The site considered here, on a bacterial 3-oxoacyl-(acyl-carrier-protein) reductase, mixes aromatic and aliphatic side chains with glutamates and exposed backbone across several loops and helices. A binder must cover the nonpolar surface without stranding polar groups away from water. Here the binder is a 121-residue nanobody, numbered sequentially along its chain. All structures are computed, and every effect on binding is a model's judgment of the interface, not a measurement.

Target sequence: MDQMVQYMKKLENKVALVTGASKGIGAAIAKKLATEGAAVVVNYGAAQADAEKVVAEIVNNGGKAIAIQADVSKAADVDRLFAEALSRYGSLDVLVNNAGIYEWAPIEAFTEESFHRQFNINVLGLILASKIAVNSFGEKGGSIINIGSVVSSATPAGSAVYTATKSAVDGITRVLSKELGPRNIRVNSINPGVVATEGSRAAGFVGSEFAEAMANETPLRRIGEPDDIAAVAAFLASDDSKWLTGELILASGGLR

Starting nanobody: EVQLVESGGGLVQAGGFLRLSCELRGSISGDYISAWFRQAPGKEREFVAGMDSKTYYGEFVKGRFTISRDNAKSTVYLQMSSLKPEDTAIYFCARIPSIWALAFDAGPAYWGRGTQVTVSS

Predicted starting complex, target first:
Amino acid sequence: MDQMVQYMKKLENKVALVTGASKGIGAAIAKKLATEGAAVVVNYGAAQADAEKVVAEIVNNGGKAIAIQADVSKAADVDRLFAEALSRYGSLDVLVNNAGIYEWAPIEAFTEESFHRQFNINVLGLILASKIAVNSFGEKGGSIINIGSVVSSATPAGSAVYTATKSAVDGITRVLSKELGPRNIRVNSINPGVVATEGSRAAGFVGSEFAEAMANETPLRRIGEPDDIAAVAAFLASDDSKWLTGELILASGGLR
Amino acid sequence: EVQLVESGGGLVQAGGFLRLSCELRGSISGDYISAWFRQAPGKEREFVAGMDSKTYYGEFVKGRFTISRDNAKSTVYLQMSSLKPEDTAIYFCARIPSIWALAFDAGPAYWGRGTQVTVSS
């Protein structure tokens, strides 16, 4: 036996699909899962160039990835997304439901249009993807990882609809963990705190006194990075977490 | 109907001063952060300054710009000093529902149309 057998990557021979993976947390998860040995489907909505950059970074580092366009709120798109993923890689082991949008407004500025956009992506999209993933997992089961949010516990003003969608995700995580456990399908959530993304850096939040205020409210005294979330996702995707299902893991530096 | 109307932009030499105003026409209930953003040509819109009970500043303007308000006039001000050519941008006033909205890159609930500031060398 040579030394290479002793250093198996924790996701070797696994196939993962990450929704909304062109930027931010989703991109970091896709890259991390690929670094850990998975073949990764990078799903994107509209940001093709960014998704192709994520795929290129994975491939240039010796990993396997493809980018597939799909609007997760559309059942036909989700059907095609999974069909193409299975055609390319032959199996599915991990689904990361990361696709989501953030529209905040006080209750006086509520619109039905914003309600439907957020629920259709953050909740319906997650359910549609999970339904097909369940039929795509083999007899060994799989891992569904939902990206929730600290907002379902912190409940900040101005977030009523967004918080409602993430609270629904918390509930769906618990329900599906019970339904799918007998099939060896684990269902867990990662609930990130405030994470610095390409968007928040470009908007000037990072380095501002607002970011300092949020860091000071955070026990670990910093804003999170996408890699802080990606590490937890890799753990939940792997057999190291085989006794965890139905868990809502707050990855927030202690912000709650 | 809520409308934010900016004024006070213009051309100024480096090292100079400007005061931007943002008048709220209409009414907004609830606690909002009054804020200023800017967008230079070819760049994304970025946070400049904001206030609720405290004031908050972006990294590149701290110490040079001051946000303030006059509630009787429903007006928010941005006093700009020690202006640099890099401050050249369209300046937008805004109302943000909470600090969390900015942190989540969700953006403001209300925007003005913007006012041009040009700083010559």

Each trial changes the reference, meaning the best design so far, and is compared with it. Residues belong to the nanobody unless attributed to the target.

## Trial 1: positions 103 and 109

Changing Ala103 to Glu and Ala109 to Val, both in CDR3, gives a large predicted loss. In the reference, Ala103 lies against target Val194 and Phe205, and Ala109 against target Pro106. The variant cannot be placed with confidence, so its contacts are unknown. A carboxylate among nonpolar groups is a plausible cause, but Val109 may contribute.

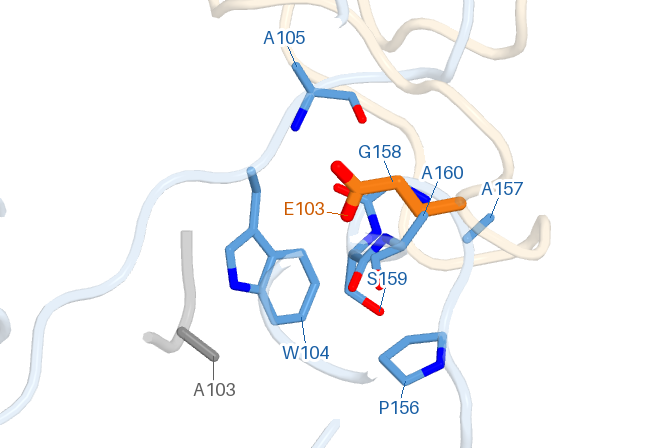
Ala103 to Glu, with the variant laid onto the earlier pose near target Trp104, Pro156 and Ala157; old side chains are gray, new ones orange and target residues blue. Throughout, dashed lines are the polar contacts of just the one model drawn; the discussion ignores those that don't recur across predictions.

## Trial 2: positions 97 and 103

With Pro97 to Val and Ala103 to Phe in CDR3, predicted binding is improved. Val97 keeps the proline's contacts with target Pro106 and Gly158 and adds target Trp104. Phe103 extends beyond target Val194 and Phe205 to reach Phe210, Ala211 and Met214. The ring probably fills nonpolar space that alanine leaves empty, although the two effects are not separated. Both changes enter the reference.

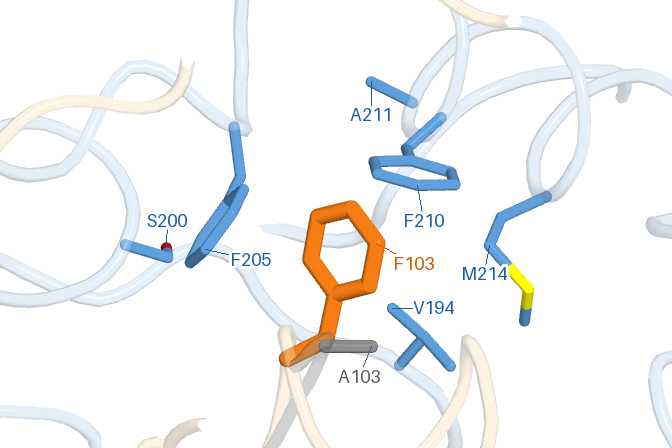
Ala103 to Phe among target Val194, Phe205, Phe210, Ala211 and Met214.

## Trial 3: positions 56 and 99

Tyr56 to Asp in CDR2, combined with Ile99 to Gln in CDR3, is predicted to be harmful. Position 56 stays on target Phe210 but exchanges target Glu209 for Ser208. Position 99 retains target Met214 and loses Phe210. Framework Phe47 also loses its backbone hydrogen bond to target Ala203. Both new side chains are probably poorer covers for the target's Phe210 ring. The reference stands.

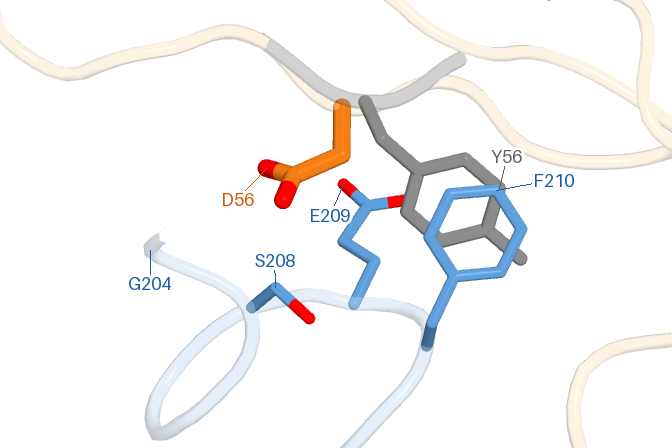
Tyr56 to Asp near target Ser208, Glu209 and Phe210, with the old binder laid onto the new pose.

## Trial 4: positions 32 and 104

Tyr32 to Arg in CDR1 and Phe104 to Glu in CDR3 produce a predicted loss. Tyr32 rests on target Pro106, whereas arginine finds no stable partner. Phe104 sits among target Tyr102, Trp104, Val151 and Tyr162. Glutamate still touches the first two and hydrogen-bonds to Tyr162, but leaves Val151. That bond apparently does not repay the lost aromatic packing, and neither change is kept.

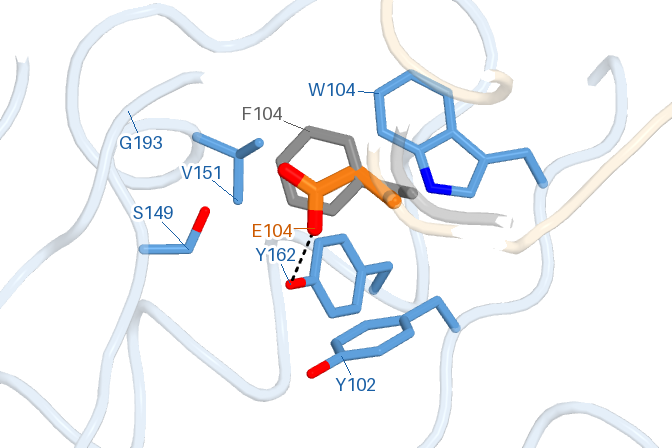
Phe104 to Glu among target Tyr102, Trp104, Val151 and Tyr162.

## Trial 5: positions 100 and 101

The CDR3 variant carrying Trp100 to Phe and Ala101 to Phe is expected to be a weaker binder. The smaller ring at 100 keeps target Pro156, Val194, Met214 and Leu255 but gives up Trp104, Val150 and Ala154. Phe101 touches only target Trp104, as alanine does. The indole's breadth seems to matter, though crowding by Phe101 is also possible. The reference is retained.

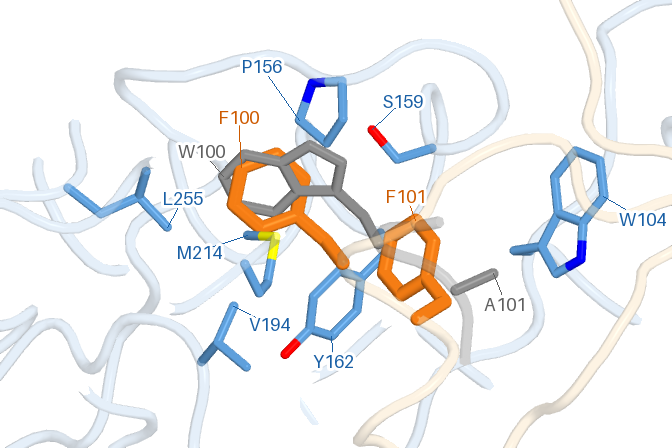
Trp100 to Phe and Ala101 to Phe with target Trp104, Pro156, Val194, Met214 and Leu255.

## Trial 6: position 31

Asp31 to Asn in CDR1 gives a predicted gain. Neither residue contacts the target consistently. Nearby, Ser29 trades its hydrogen bond to target Glu108 for simple packing, and Val97 adds target Ala105. These contacts do not explain the result, although removing a negative charge from a loop near that glutamate may help. Asn31 is carried forward.

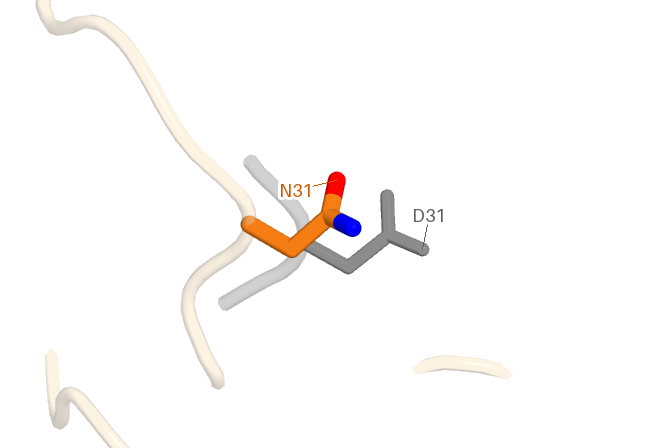
Asp31 to Asn, with no target residue close enough to be drawn.

## Trial 7: positions 57 and 105

Predicted binding is reduced by Tyr57 to Gln in CDR2 together with Asp105 to His in CDR3. Gln57 preserves the packing and backbone-mediated hydrogen bonds with target Glu209. His105 keeps the aspartate's hydrogen bond to target Thr197, touches Gly199 and Ser200, and bonds to the Ser200 backbone. However, framework Lys62 loses its salt bridge to target Glu209, which may outweigh these additions. Neither change is adopted.

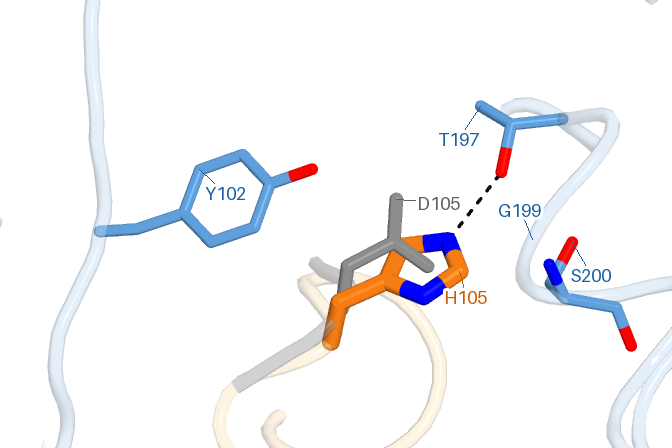
Asp105 to His beside target Thr197, Gly199 and Ser200.

## Trial 8: positions 32 and 98

Tyr32 to Trp in CDR1 with Ser98 to Thr in CDR3 is predicted to be harmful. Each keeps its predecessor's partner, target Pro106 and Trp104 respectively, so the added bulk reaches nothing new. Ser29 meanwhile leaves target Glu108, and Val97 leaves target Ala105, suggesting a subtly poorer fit of both loops. The reference stays as it is.

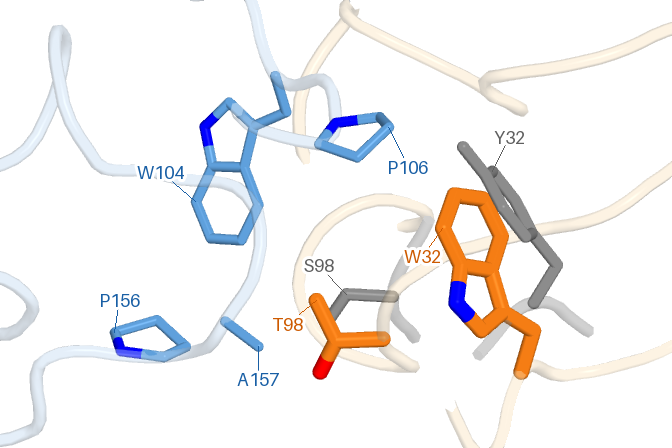
Tyr32 to Trp and Ser98 to Thr near target Trp104, Pro106, Pro156 and Ala157.

## Trial 9: positions 99 and 105

A predicted loss follows from Ile99 to Leu and Asp105 to His in CDR3. Isoleucine spans target Phe210 and Met214, while leucine reaches only Phe210. His105 again holds target Thr197 and adds Gly199 and the Ser200 backbone. These extra contacts evidently do not make up the deficit, and the pair is set aside.

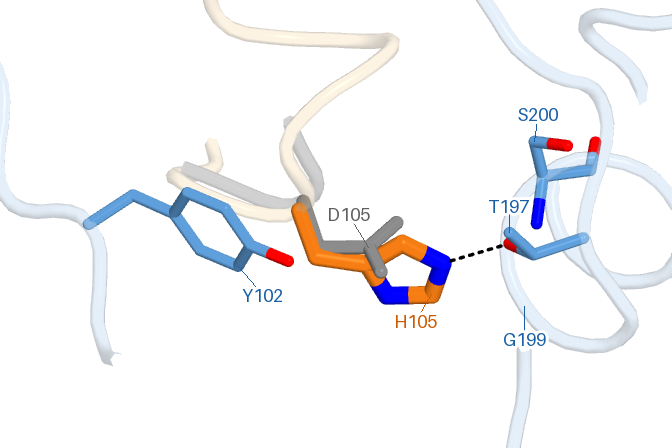
Asp105 to His with target Tyr102, Thr197, Gly199 and Ser200.

## Trial 10: positions 55 and 56

With Thr55 to Lys and Tyr56 to Met in CDR2, the nanobody is expected to be a weaker binder. Like threonine, Lys55 only grazes target Glu209, forming no salt bridge. Met56 keeps target Phe210 and trades Glu209 for Phe205 and Ser208. The nanobody shifts, and Phe47 loses its backbone bond to target Ala203. The tyrosine ring may help to set the binding orientation, and the reference is retained.

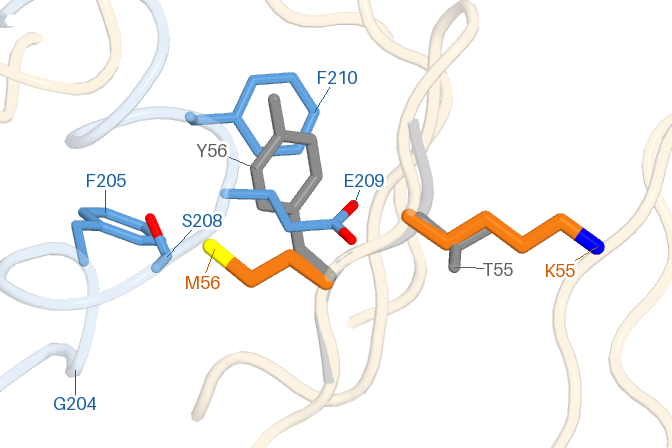
Thr55 to Lys and Tyr56 to Met near target Phe205, Ser208, Glu209 and Phe210, with the old binder laid onto the new pose.

## Trial 11: position 99

Ile99 to Leu alone reduces predicted binding. The CDR3 leucine again touches target Phe210 without reaching Met214, although Asp105 gains target Tyr102. Because the two side chains are isomers, the cost probably reflects shape rather than hydrophobicity. The reference keeps Ile99.

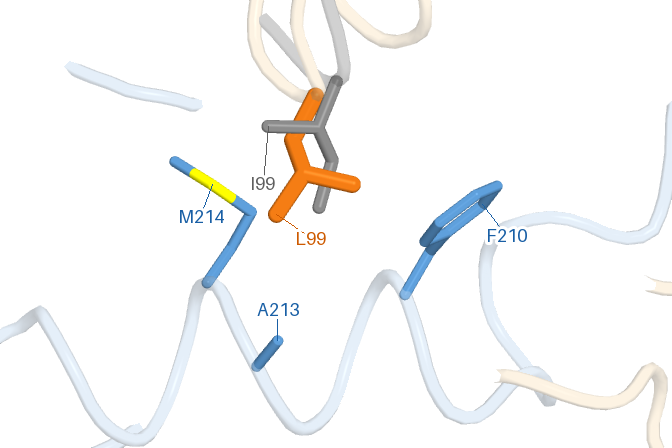
Ile99 to Leu beside target Phe210, Ala213 and Met214.

## Trial 12: positions 57 and 99

Tyr57 to Gln in CDR2, paired with Ile99 to Leu in CDR3, is predicted to be helpful. Gln57 holds target Glu209 as tyrosine does, while Leu99 lies against target Phe205 and Phe210 in place of isoleucine's Phe210 and Met214. Glu59 and Phe60 now meet target Gly204, with Glu59 forming a backbone-to-backbone hydrogen bond, though Ile33 and Phe37 lose their contacts.

Comparison with trial 11 shows that Gln57 helps when leucine occupies position 99, perhaps by letting the neighboring backbone settle against the target. Both changes enter the reference.

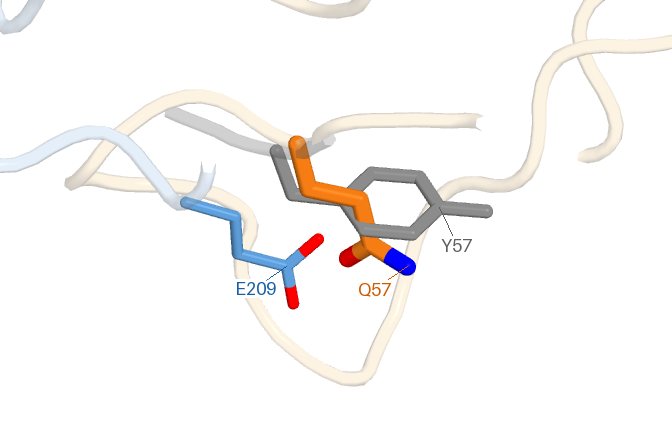
Tyr57 to Gln beside target Glu209.

## Trial 13: positions 30 and 99

Gly30 to Leu in CDR1 and Leu99 to Val in CDR3 give a predicted loss. Glycine brushes target Pro106 and Glu108, but Leu30 makes no lasting contact. The shorter Val99 keeps target Phe210 and misses Phe205, and Glu59 loses its bond to target Gly204. Position 99 seems to need both Phe210 and another nonpolar partner on the target. Neither change is kept.

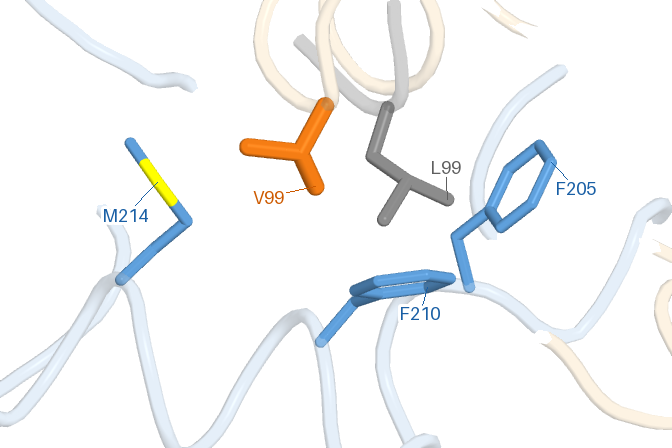
Leu99 to Val near target Phe205, Phe210 and Met214.

## Trial 14: positions 98 and 103

Predicted binding is sharply reduced by Ser98 to Gly and Phe103 to Lys in CDR3. Gly98 loses the serine's contact with target Trp104. Lys103 touches target Val194 and Met214 but abandons Phe205, Phe210, Ala211 and Ile223. As in trial 1, a charge in this nonpolar pocket is a likely cost, though glycine may also loosen the loop. The reference stands.

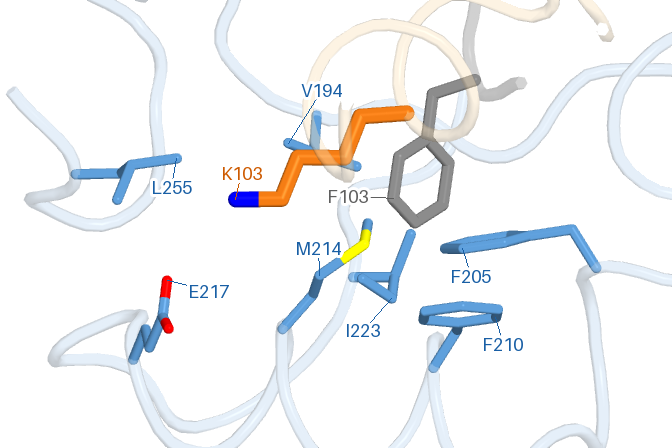
Phe103 to Lys among target Val194, Phe205, Phe210, Met214 and Ile223.

## Trial 15: positions 58 and 106

Gly58 to Ile in CDR2 with Ala106 to Asn in CDR3 is expected to make a much weaker binder. Gly58 lightly touches target Gly204 and Ser208, whereas isoleucine has no stable contact. Ala106 sits against target Trp104, which asparagine only skims. The binding orientation changes, and Phe47 loses its backbone bond to target Ala203. Either larger side chain may obstruct close approach, and both are discarded.

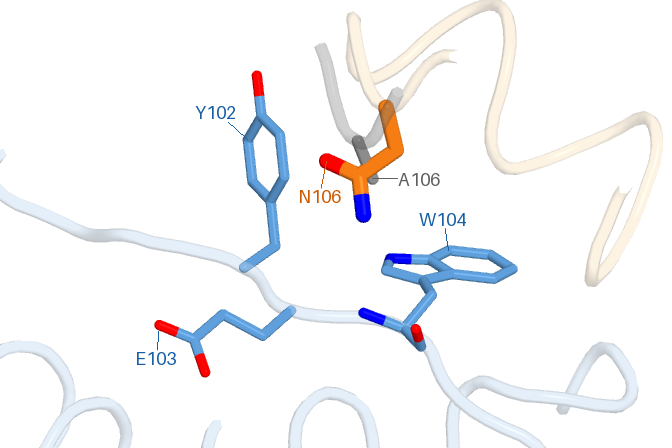
Ala106 to Asn beside target Tyr102, Glu103 and Trp104.

## Trial 16: positions 57 and 97

Restoring two starting residues, through Gln57 to Tyr in CDR2 and Val97 to Pro in CDR3, causes a large predicted loss. Tyr57 retains a hydrogen bond to target Glu209 but loses the packing and backbone pairing. Pro97 keeps target Trp104 and Gly158 but leaves Ala105 and Pro106. Glu59 and Phe60 also leave target Gly204, consistent with Gln57 supporting that contact. The reference keeps Gln57 and Val97.

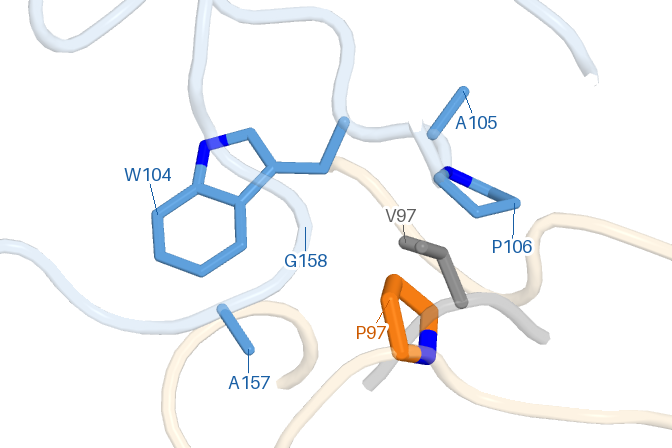
Val97 to Pro with target Trp104, Ala105, Pro106 and Gly158.

## Trial 17: position 98

Ser98 to Arg in CDR3 is predicted to be very harmful. Serine lies against target Trp104, whereas arginine forms a salt bridge with target Glu217. The nanobody moves, separating Tyr32 from target Pro106 and Lys62 from target Glu209 and Glu212. The new ion pair appears to come at the expense of the wider fit, and the change is not adopted.

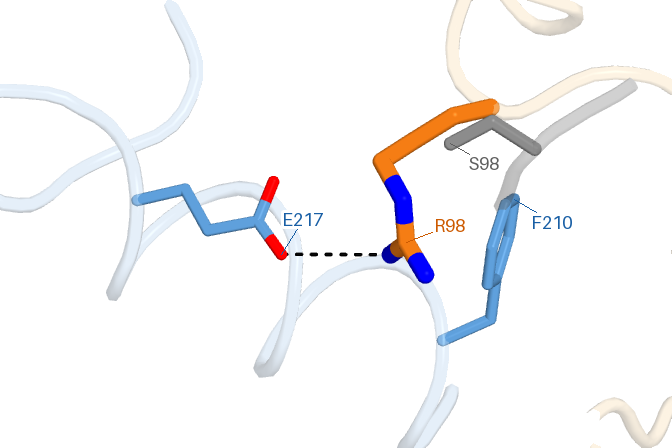
Ser98 to Arg near target Phe210 and Glu217, with the old binder laid onto the new pose.

## The resulting design

The best design is that of trial 12, carrying Asp31 to Asn, Tyr57 to Gln, Pro97 to Val, Ile99 to Leu and Ala103 to Phe. Its interface is modelled with confidence, and its predicted binding is greatly improved over the start.

Final nanobody: EVQLVESGGGLVQAGGFLRLSCELRGSISGNYISAWFRQAPGKEREFVAGMDSKTYQGEFVKGRFTISRDNAKSTVYLQMSSLKPEDTAIYFCARIVSLWALFFDAGPAYWGRGTQVTVSS

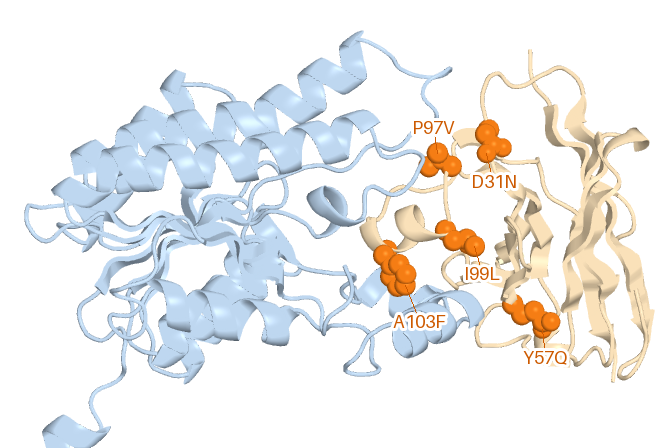
The whole final complex, with the target pale blue, the binder pale orange and side chains that differ from the start as orange spheres.

## What the predictions favor

The predictions favor a largely nonpolar CDR3, although paired changes leave many individual contributions uncertain. Phe103 fills the pocket around target Val194, Phe205 and Phe210. Trp100 spans target Trp104, Val150, Pro156 and Met214, and Phe104 sits among target Tyr102, Trp104 and Tyr162. Val97 and Tyr32 cover target Pro106. Position 99 suits an aliphatic chain that bridges target Phe210 and a neighbor, with leucine favored only alongside Gln57.

Outside CDR3, the predictions favor Tyr56 on target Phe210, neutral Asn at 31, and backbone hydrogen bonds from Phe47, Gln57 and Glu59 to target Ala203, Glu209 and Gly204, respectively. Lys62 supplies a salt bridge to target Glu212.

Serine is preferred at 98, and the small residues at 58, 101 and 106 are best left in place. The changes to avoid are charges at 103 or 104, a smaller ring at 100, and new polar contacts gained by disturbing the existing packing.